Mutations at the interface between a nanobody and ribosomal protein bS16

The nanobody covers two helices and their connecting loop on small ribosomal subunit protein bS16 from Pseudomonadota, a surface that mixes aliphatic side chains with polar and charged ones. All structures here are computed rather than measured, as is each verdict on whether a mutation strengthens binding, weakens it or leaves it unchanged.

Target sequence: MVTIRLARGGSKKRPFYHLTVTNSRNARDGRFVERVGFFNPIASGAEVKLSVNQERVTYWLSQGAQPSERVAQLLKEAAKAAA

Starting nanobody: QVQLVESGGGLVQPGGSLRLSCAASGFTEEEIDNKVLGWFRQAPGQGLEAVAAIFVFVGLTYYADSVKGRFTISRDNSKNTLYLQMNSLRAEDTAVYYCAAGAQKLPLDPSYFAYWGQGTLVTVSS

Predicted structure:
Amino acid sequence: MVTIRLARGGSKKRPFYHLTVTNSRNARDGRFVERVGFFNPIASGAEVKLSVNQERVTYWLSQGAQPSERVAQLLKEAAKAAA
Amino acid sequence: QVQLVESGGGLVQPGGSLRLSCAASGFTEEEIDNKVLGWFRQAPGQGLEAVAAIFVFVGLTYYADSVKGRFTISRDNSKNTLYLQMNSLRAEDTAVYYCAAGAQKLPLDPSYFAYWGQGTLVTVSS
């Protein structure tokens, strides 16, 4: 089963998330197939808060990838902003 | 009762344009918000292939490499209508085009789509 999930990066005081594609059947913690974007919850000023590589995400969705509920929300937000 | 009805097929010259429509009825607003809506096509003697899709549950669109940049899928939410705008048509685009609806989180493979229209023929010929 292929999933798209948030993977926490950054530091304790400065969280930063990657949108990552993982194979949950054979996955180990920290391993991933592809990084397809990021979410910076503390973005300010000129910093980008949400970035999605829509082509790569749609490819994985076409293969049956399962976004987490939080990722699905972020993808919807990114799609509205691009419209 | 769920129904998908295609229209807009026909004969067109290479380089021409055509717009397909698919009227969807029988879905609730909530049901359609959780669907994948797509266009498949079948050329003579070939299997079904995915052409374009909208993953409604996340608001993203997919295009097969063979049609990218030439075809545009879109949706009129107020009318529950799915569209396929086909530009720069080529002879190899000749096929029966089907509108289909399927569940989220499954591959874009015909076997995973539960709802199908009757098909509309597109012929691209001089």
């Amino acid at each position: 089963m292929v999933t798209i999930r948030l993977a926490r990066g950054g530091s304790k005081k400065r969280p930063f998330y990657h949108l990552t594609v993982t194979n949950s059947r054979n996955a180990r913690d920290g391993r991933f197939v592809e990084r397809v974007g990021f979410f910076n919850p503390i973005a300010s000023g000129a910093e980008v808060k949400l970035s999605v590589n829509q082509e790569r995400v749609t490819y994985w969705l076409s293969q049956g990838a399962q976004p987490s509920e939080r990722v699905a929300q972020l993808l919807k937000e990114a799609a509205k902003a691009a419209a | 009762q769920v129904q998908l009805v295609e229209s807009g097929g026909g004969l067109v010259q290479p380089g021409g344009s055509l717009r397909l429509s698919c009227a969807a009825s029988g879905f609730t607003e909530e049901e359609i918000d959780n669907k994948v809506l797509g266009w498949f096509r079948q050329a003579p003697g070939q299997g079904l292939e995915a052409v374009a899709a909208i993953f409604v549950f996340v608001g993203l669109t997919y295009y097969a490499d063979s049609v990218k940049g030439r075809f545009t899928i879109s949706r009129d939410n107020s009318k529950n209508t799915l569209y396929l705008q086909m530009n720069s048509l080529r002879a190899e685009d000749t096929a029966v085009y089907y509108c289909a609806a399927g569940a989220q989180k499954l591959p874009l493979d015909p076997s995973y789509f539960a709802y199908w229209g009757q098909g509309t023929l597109v012929t691209v010929s001089s």

In the starting binder's CDR2 loop, Phe55 rests against target Leu61 and Ser62, Phe57 against target Pro67, and Val58 against target Ala72 and Leu75. Binder Leu60 and Tyr62 lie along the first helix, where framework Lys68 forms a salt bridge with target Glu55. CDR3 covers the end of that helix and the connecting loop. Each mutant is made from and compared with the baseline, the best design so far.

Binder Val56 to Leu in CDR2, with Leu108 to Tyr in CDR3, is predicted to impair binding severely. Val56 has no steady target contact, whereas Leu108 touches target Ser62 and shares a backbone hydrogen bond with it. Both side chains grow, but the mutant cannot be placed reliably on the target, and neither mutation can be singled out.

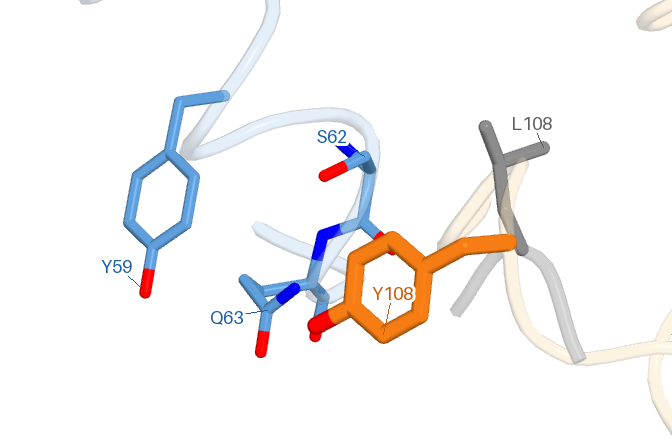
Binder Leu108 to Tyr is overlaid on the baseline pose near target Ser62 and Gln63, with the old side chain gray, the new one orange and target residues blue. Dashes in these pictures mark polar contacts in a single prediction; a bond that most other predictions lack is treated as absent in the text.

With binder Tyr62 to Arg in CDR2, the modelled interaction gets much weaker. The tyrosine lies against target Ser62, and the mutant finds no convincing pose. A flexible, charged chain may be a poor substitute for a broad ring on this helix.

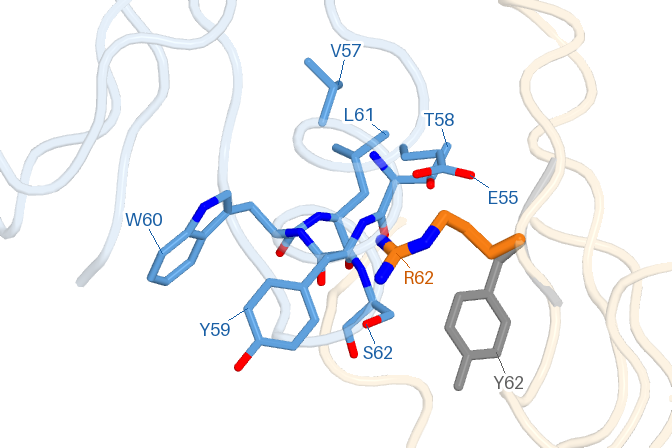
Binder Tyr62 to Arg is overlaid on the baseline pose near target Glu55, Thr58 and Ser62.

Changing binder Leu60 to Lys and Thr61 to Asn in CDR2 greatly impairs predicted binding. Leu60 contacts target Gln54, Val57 and Thr58, while Thr61 only grazes target Thr58. Putting a charge against valine is plausibly costly, although the pose is unresolved and the asparagine may contribute.

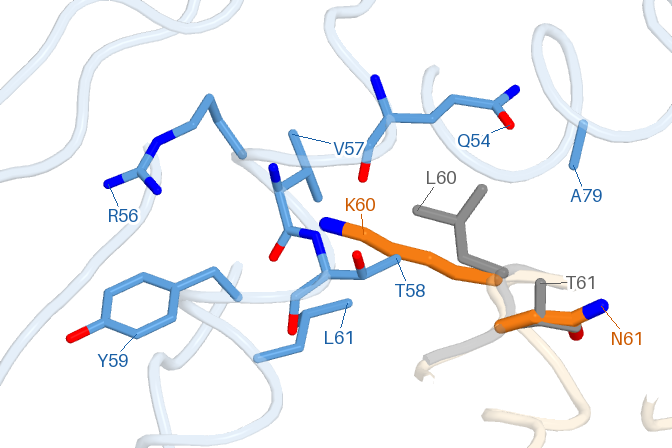
Binder Leu60 to Lys and Thr61 to Asn are overlaid on the baseline pose near target Gln54, Val57 and Thr58.

The binder's CDR3 pair Lys105 to Met and Pro107 to Asn makes the modelled interaction far weaker. Lys105 runs along target Gln66 and Pro67, and Pro107 sits on target Gln63 and Gly64. No dependable pose remains; losing proline's rigidity is one possible cause.

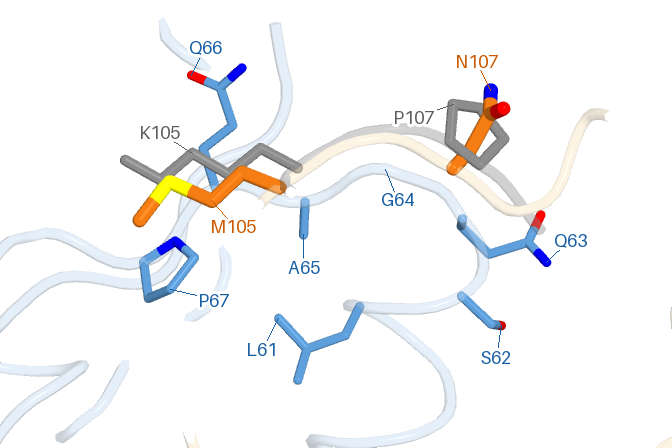
Binder Lys105 to Met and Pro107 to Asn appear beside target Leu61 through Pro67.

Binder Leu106 to Tyr and Leu108 to Tyr, both in CDR3, are predicted to impair binding. Leu106 only brushes target Leu61 and Gly64, but Tyr106 contacts target Gln63 and takes over the backbone hydrogen bond to target Ser62 from position 108. Binder Phe57 gains target Gln73 and Lys76, while the framework salt bridge and some other contacts disappear, suggesting a less favorable seating.

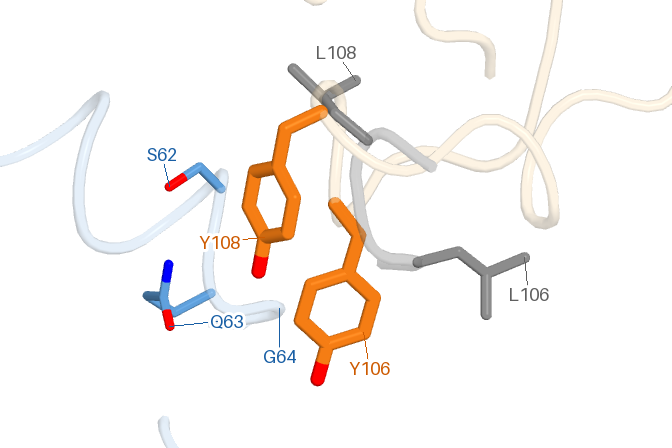
Binder Leu106 to Tyr and Leu108 to Tyr appear near target Ser62, Gln63 and Gly64, with the baseline overlaid on the new pose.

For binder Thr61 to Ser in CDR2 with Pro107 to Leu in CDR3, predicted binding falls sharply. The threonine hardly reaches the target, whereas the proline meets target Gln63 and Gly64. That makes the proline the likelier cause, though there is no trustworthy pose to check.

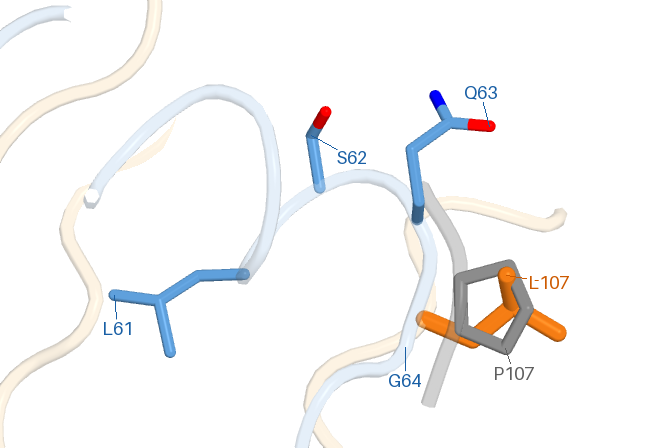
Binder Pro107 to Leu is shown with target Gln63 and Gly64.

Mutating binder Tyr62 to Ile weakens the modelled interaction greatly. The ring that covers target Ser62 is gone and the placement becomes uncertain, so hydrophobicity alone seems insufficient here.

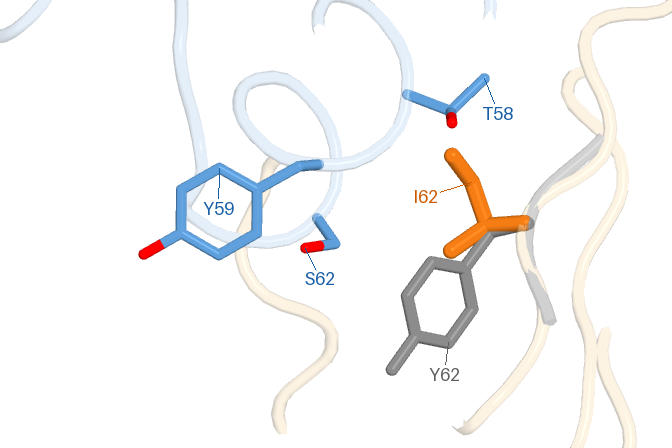
Binder Tyr62 to Ile is overlaid on the baseline pose near target Thr58, Tyr59 and Ser62.

Binder Pro107 to Ala is predicted to impair binding. Alanine keeps target Gln63 but loses Gly64, and binder Lys105 slips off target Pro67. This single mutation suggests that the proline ring both supplies contact surface and holds neighboring CDR3 residues in position.

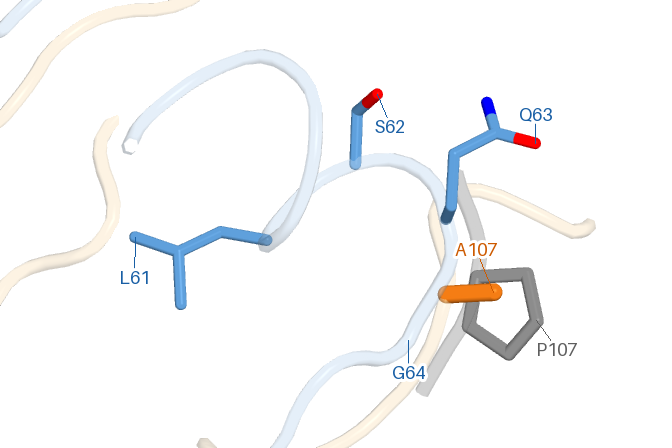
Binder Pro107 to Ala is shown with target Leu61 through Gly64.

With binder Tyr62 to Ser, computed binding is far weaker. Serine retains a hydroxyl but probably cannot reach target Ser62, and no reliable pose emerges. Together with arginine and isoleucine, it points to a need for the aromatic ring.

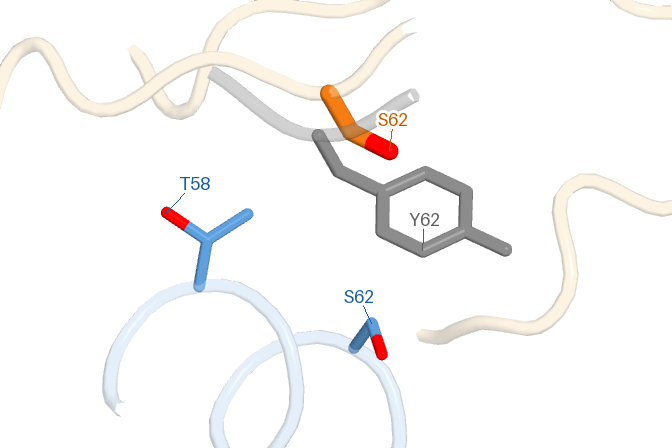
Binder Tyr62 to Ser appears beside target Thr58 and Ser62.

Binder Phe57 to Arg and Gly59 to Leu, both in CDR2, are predicted to improve binding, and both enter the baseline. Gly59 scarcely touches target Ala79, whereas Leu59 lies against target Lys76 and Lys80, plausibly using their hydrocarbon stems. Position 57 moves from target Pro67 to Ala72. Binder Tyr62 replaces Leu60 on target Thr58, and binder Lys105 loses target Pro67. Better coverage of the second helix may explain the gain, but neither mutation is tested alone.

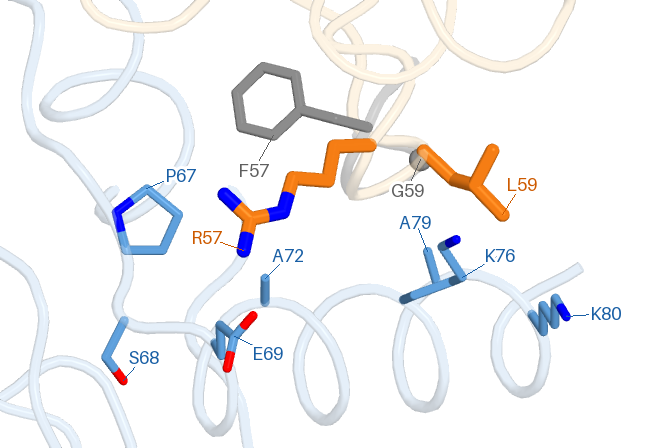
Binder Phe57 to Arg and Gly59 to Leu are shown with target Pro67, Glu69, Ala72, Lys76 and Lys80.

The combination of binder Leu59 to Ala in CDR2 and Leu106 to His in CDR3 weakens the modelled interaction. Alanine keeps target Lys76 but no longer reaches Lys80, and histidine merely skims target Ser62. Binder Asp33 gains a salt bridge to target Lys76, and binder Arg57 a hydrogen bond to the backbone of target Pro67. These apparently fail to offset packing lost at binder positions 59, 62, 105 and 107.

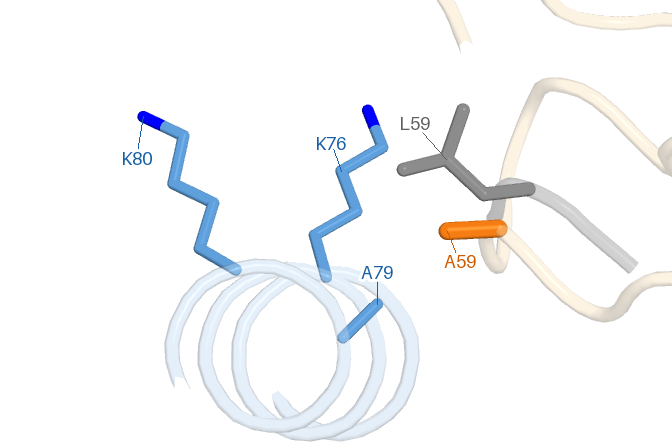
Binder Leu59 to Ala appears beside target Lys76, Ala79 and Lys80.

With binder Lys105 to Tyr in CDR3, the modelled interaction gets stronger, and the mutation joins the baseline. The lysine contacts only target Gln66, while tyrosine also reaches target Leu61 and Pro67. Its ring likely suits these nonpolar neighbors better than a charged chain does. The gain comes even though binder Arg57 leaves target Ala72.

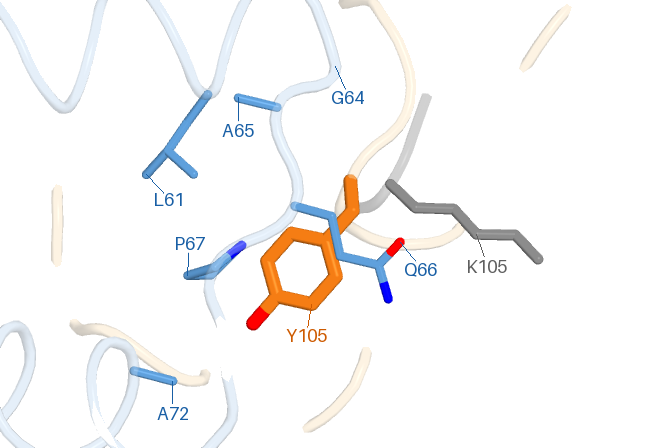
Binder Lys105 to Tyr is shown with target Leu61, Gln66 and Pro67.

Binder Val58 to Ile in CDR2 is predicted to impair binding. Both residues touch target Ala72 and Leu75, while target Thr58 passes from binder Tyr62 back to Leu60. The contacts give no clear explanation, although the extra carbon may crowd a snug site.

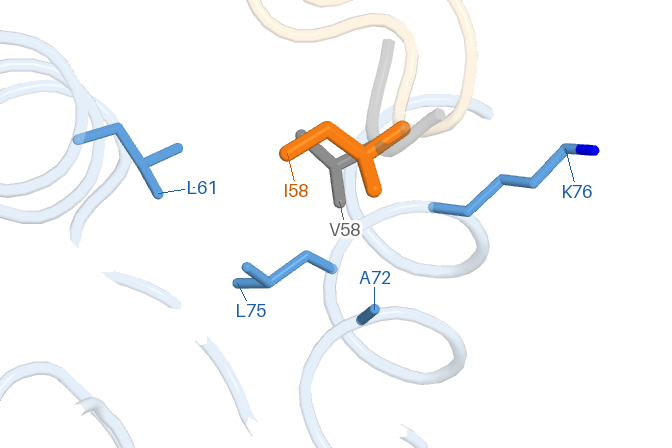
Binder Val58 to Ile appears among target Leu61, Ala72, Leu75 and Lys76.

Pairing binder Phe55 to Ile in CDR2 with Tyr105 to Arg in CDR3 severely impairs predicted binding. Both original rings rest on target Leu61, and without them the binder has no well-defined placement. Loss of aromatic cover over that leucine is a reasonable explanation, with each mutation's share unknown.

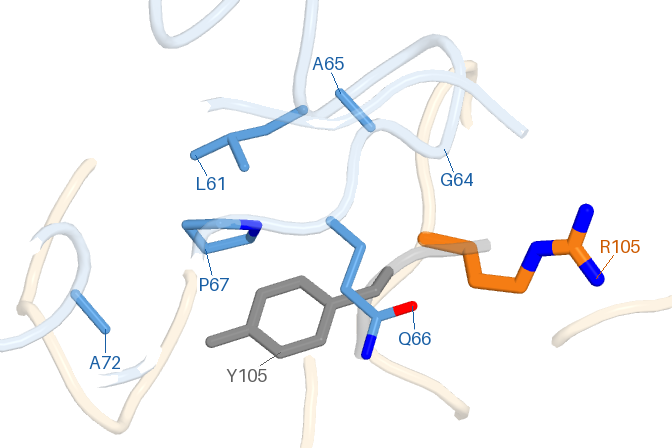
Binder Tyr105 to Arg is overlaid on the baseline pose near target Leu61, Gln66 and Pro67.

After binder Leu60 to Ile and Pro107 to Gln, the modelled interaction is much weaker. Position 60 shifts from target Gln54 and Val57 to Thr58, Leu61 and Leu75. Glutamine keeps target Gln63 but loses Gly64, and the framework salt bridge breaks. Altered branching in CDR2, a looser CDR3, or both could be responsible.

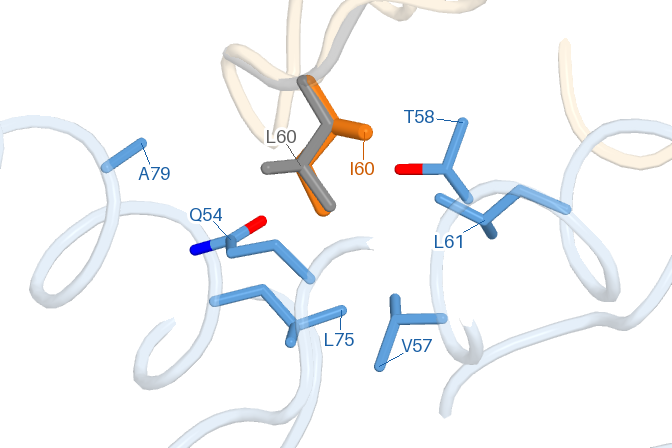
Binder Leu60 to Ile is shown with target Gln54, Val57, Thr58, Leu61 and Leu75.

Binder Leu59 to Glu with Leu108 to Thr is expected to impair binding greatly. The leucines contact target Lys76 and Lys80, and target Ser62, respectively. Glutamate could in principle pair with the lysines, but no credible pose results. Lost nonpolar surface at either site may outweigh any charge attraction.

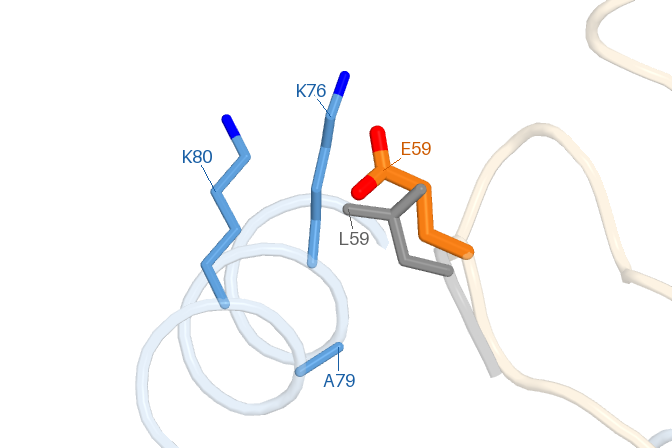
Binder Leu59 to Glu appears beside target Lys76, Ala79 and Lys80.

Changing binder Tyr62 to Leu and Tyr105 to Thr weakens the modelled interaction. Leucine keeps target Thr58 but loses Ser62, and threonine keeps target Gln66 but loses Leu61 and Pro67. The framework salt bridge also goes, and binder Pro107 leaves target Gly64. The smaller side chains seem unable to span what the rings cover.

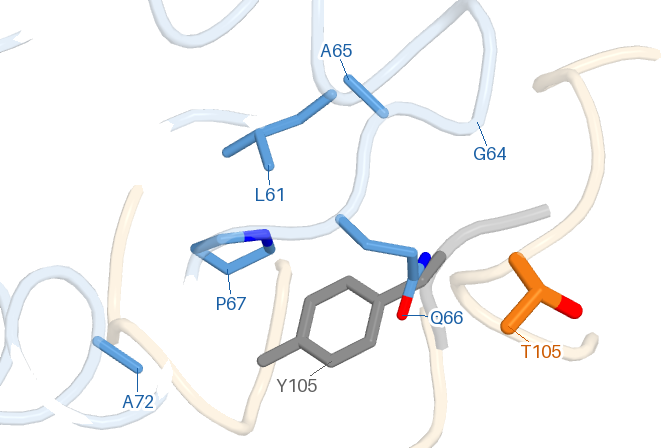
Binder Tyr105 to Thr is shown with target Leu61, Gln66 and Pro67.

The best design overall carries Phe57 to Arg, Gly59 to Leu and Lys105 to Tyr, and is predicted to bind far better than the start. Its interface is modelled with confidence, and in that model binder Arg57 forms a salt bridge with target Glu69.

Final nanobody: QVQLVESGGGLVQPGGSLRLSCAASGFTEEEIDNKVLGWFRQAPGQGLEAVAAIFVRVLLTYYADSVKGRFTISRDNSKNTLYLQMNSLRAEDTAVYYCAAGAQYLPLDPSYFAYWGQGTLVTVSS

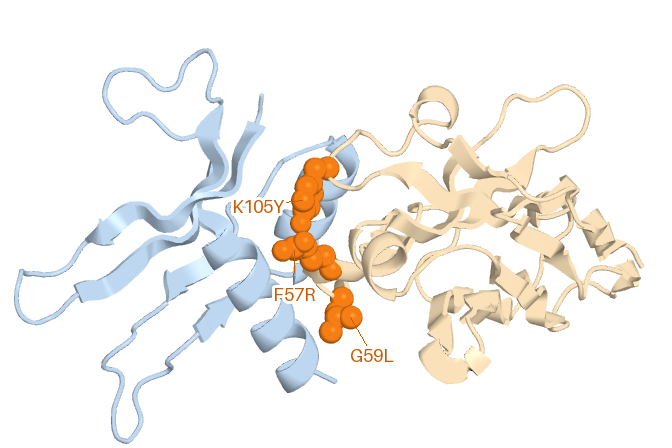
The final complex is shown with the target pale blue, the binder pale orange and the side chains that differ from the start as orange spheres.

Against this target, the predictions favor aromatic rings over the first helix and connecting loop: binder Phe55 on target Leu61, binder Tyr62 on target Thr58 and Ser62, and binder Tyr105 across target Leu61, Gln66 and Pro67. On the second helix they favor a compact valine at binder position 58, flanked by Arg57 and Leu59, whose benefit is seen only as a pair. They also favor keeping the binder's rigid Pro107 and, on less direct evidence, its aliphatic Leu60 and Leu108 and the salt bridge from its Lys68 to target Glu55. The binder changes to avoid are nonaromatic residues at 62, replacement of Pro107 and isoleucine at 58. Charges at 59 or 60 and tyrosine at 108 also look unfavorable, although each appears only alongside another mutation.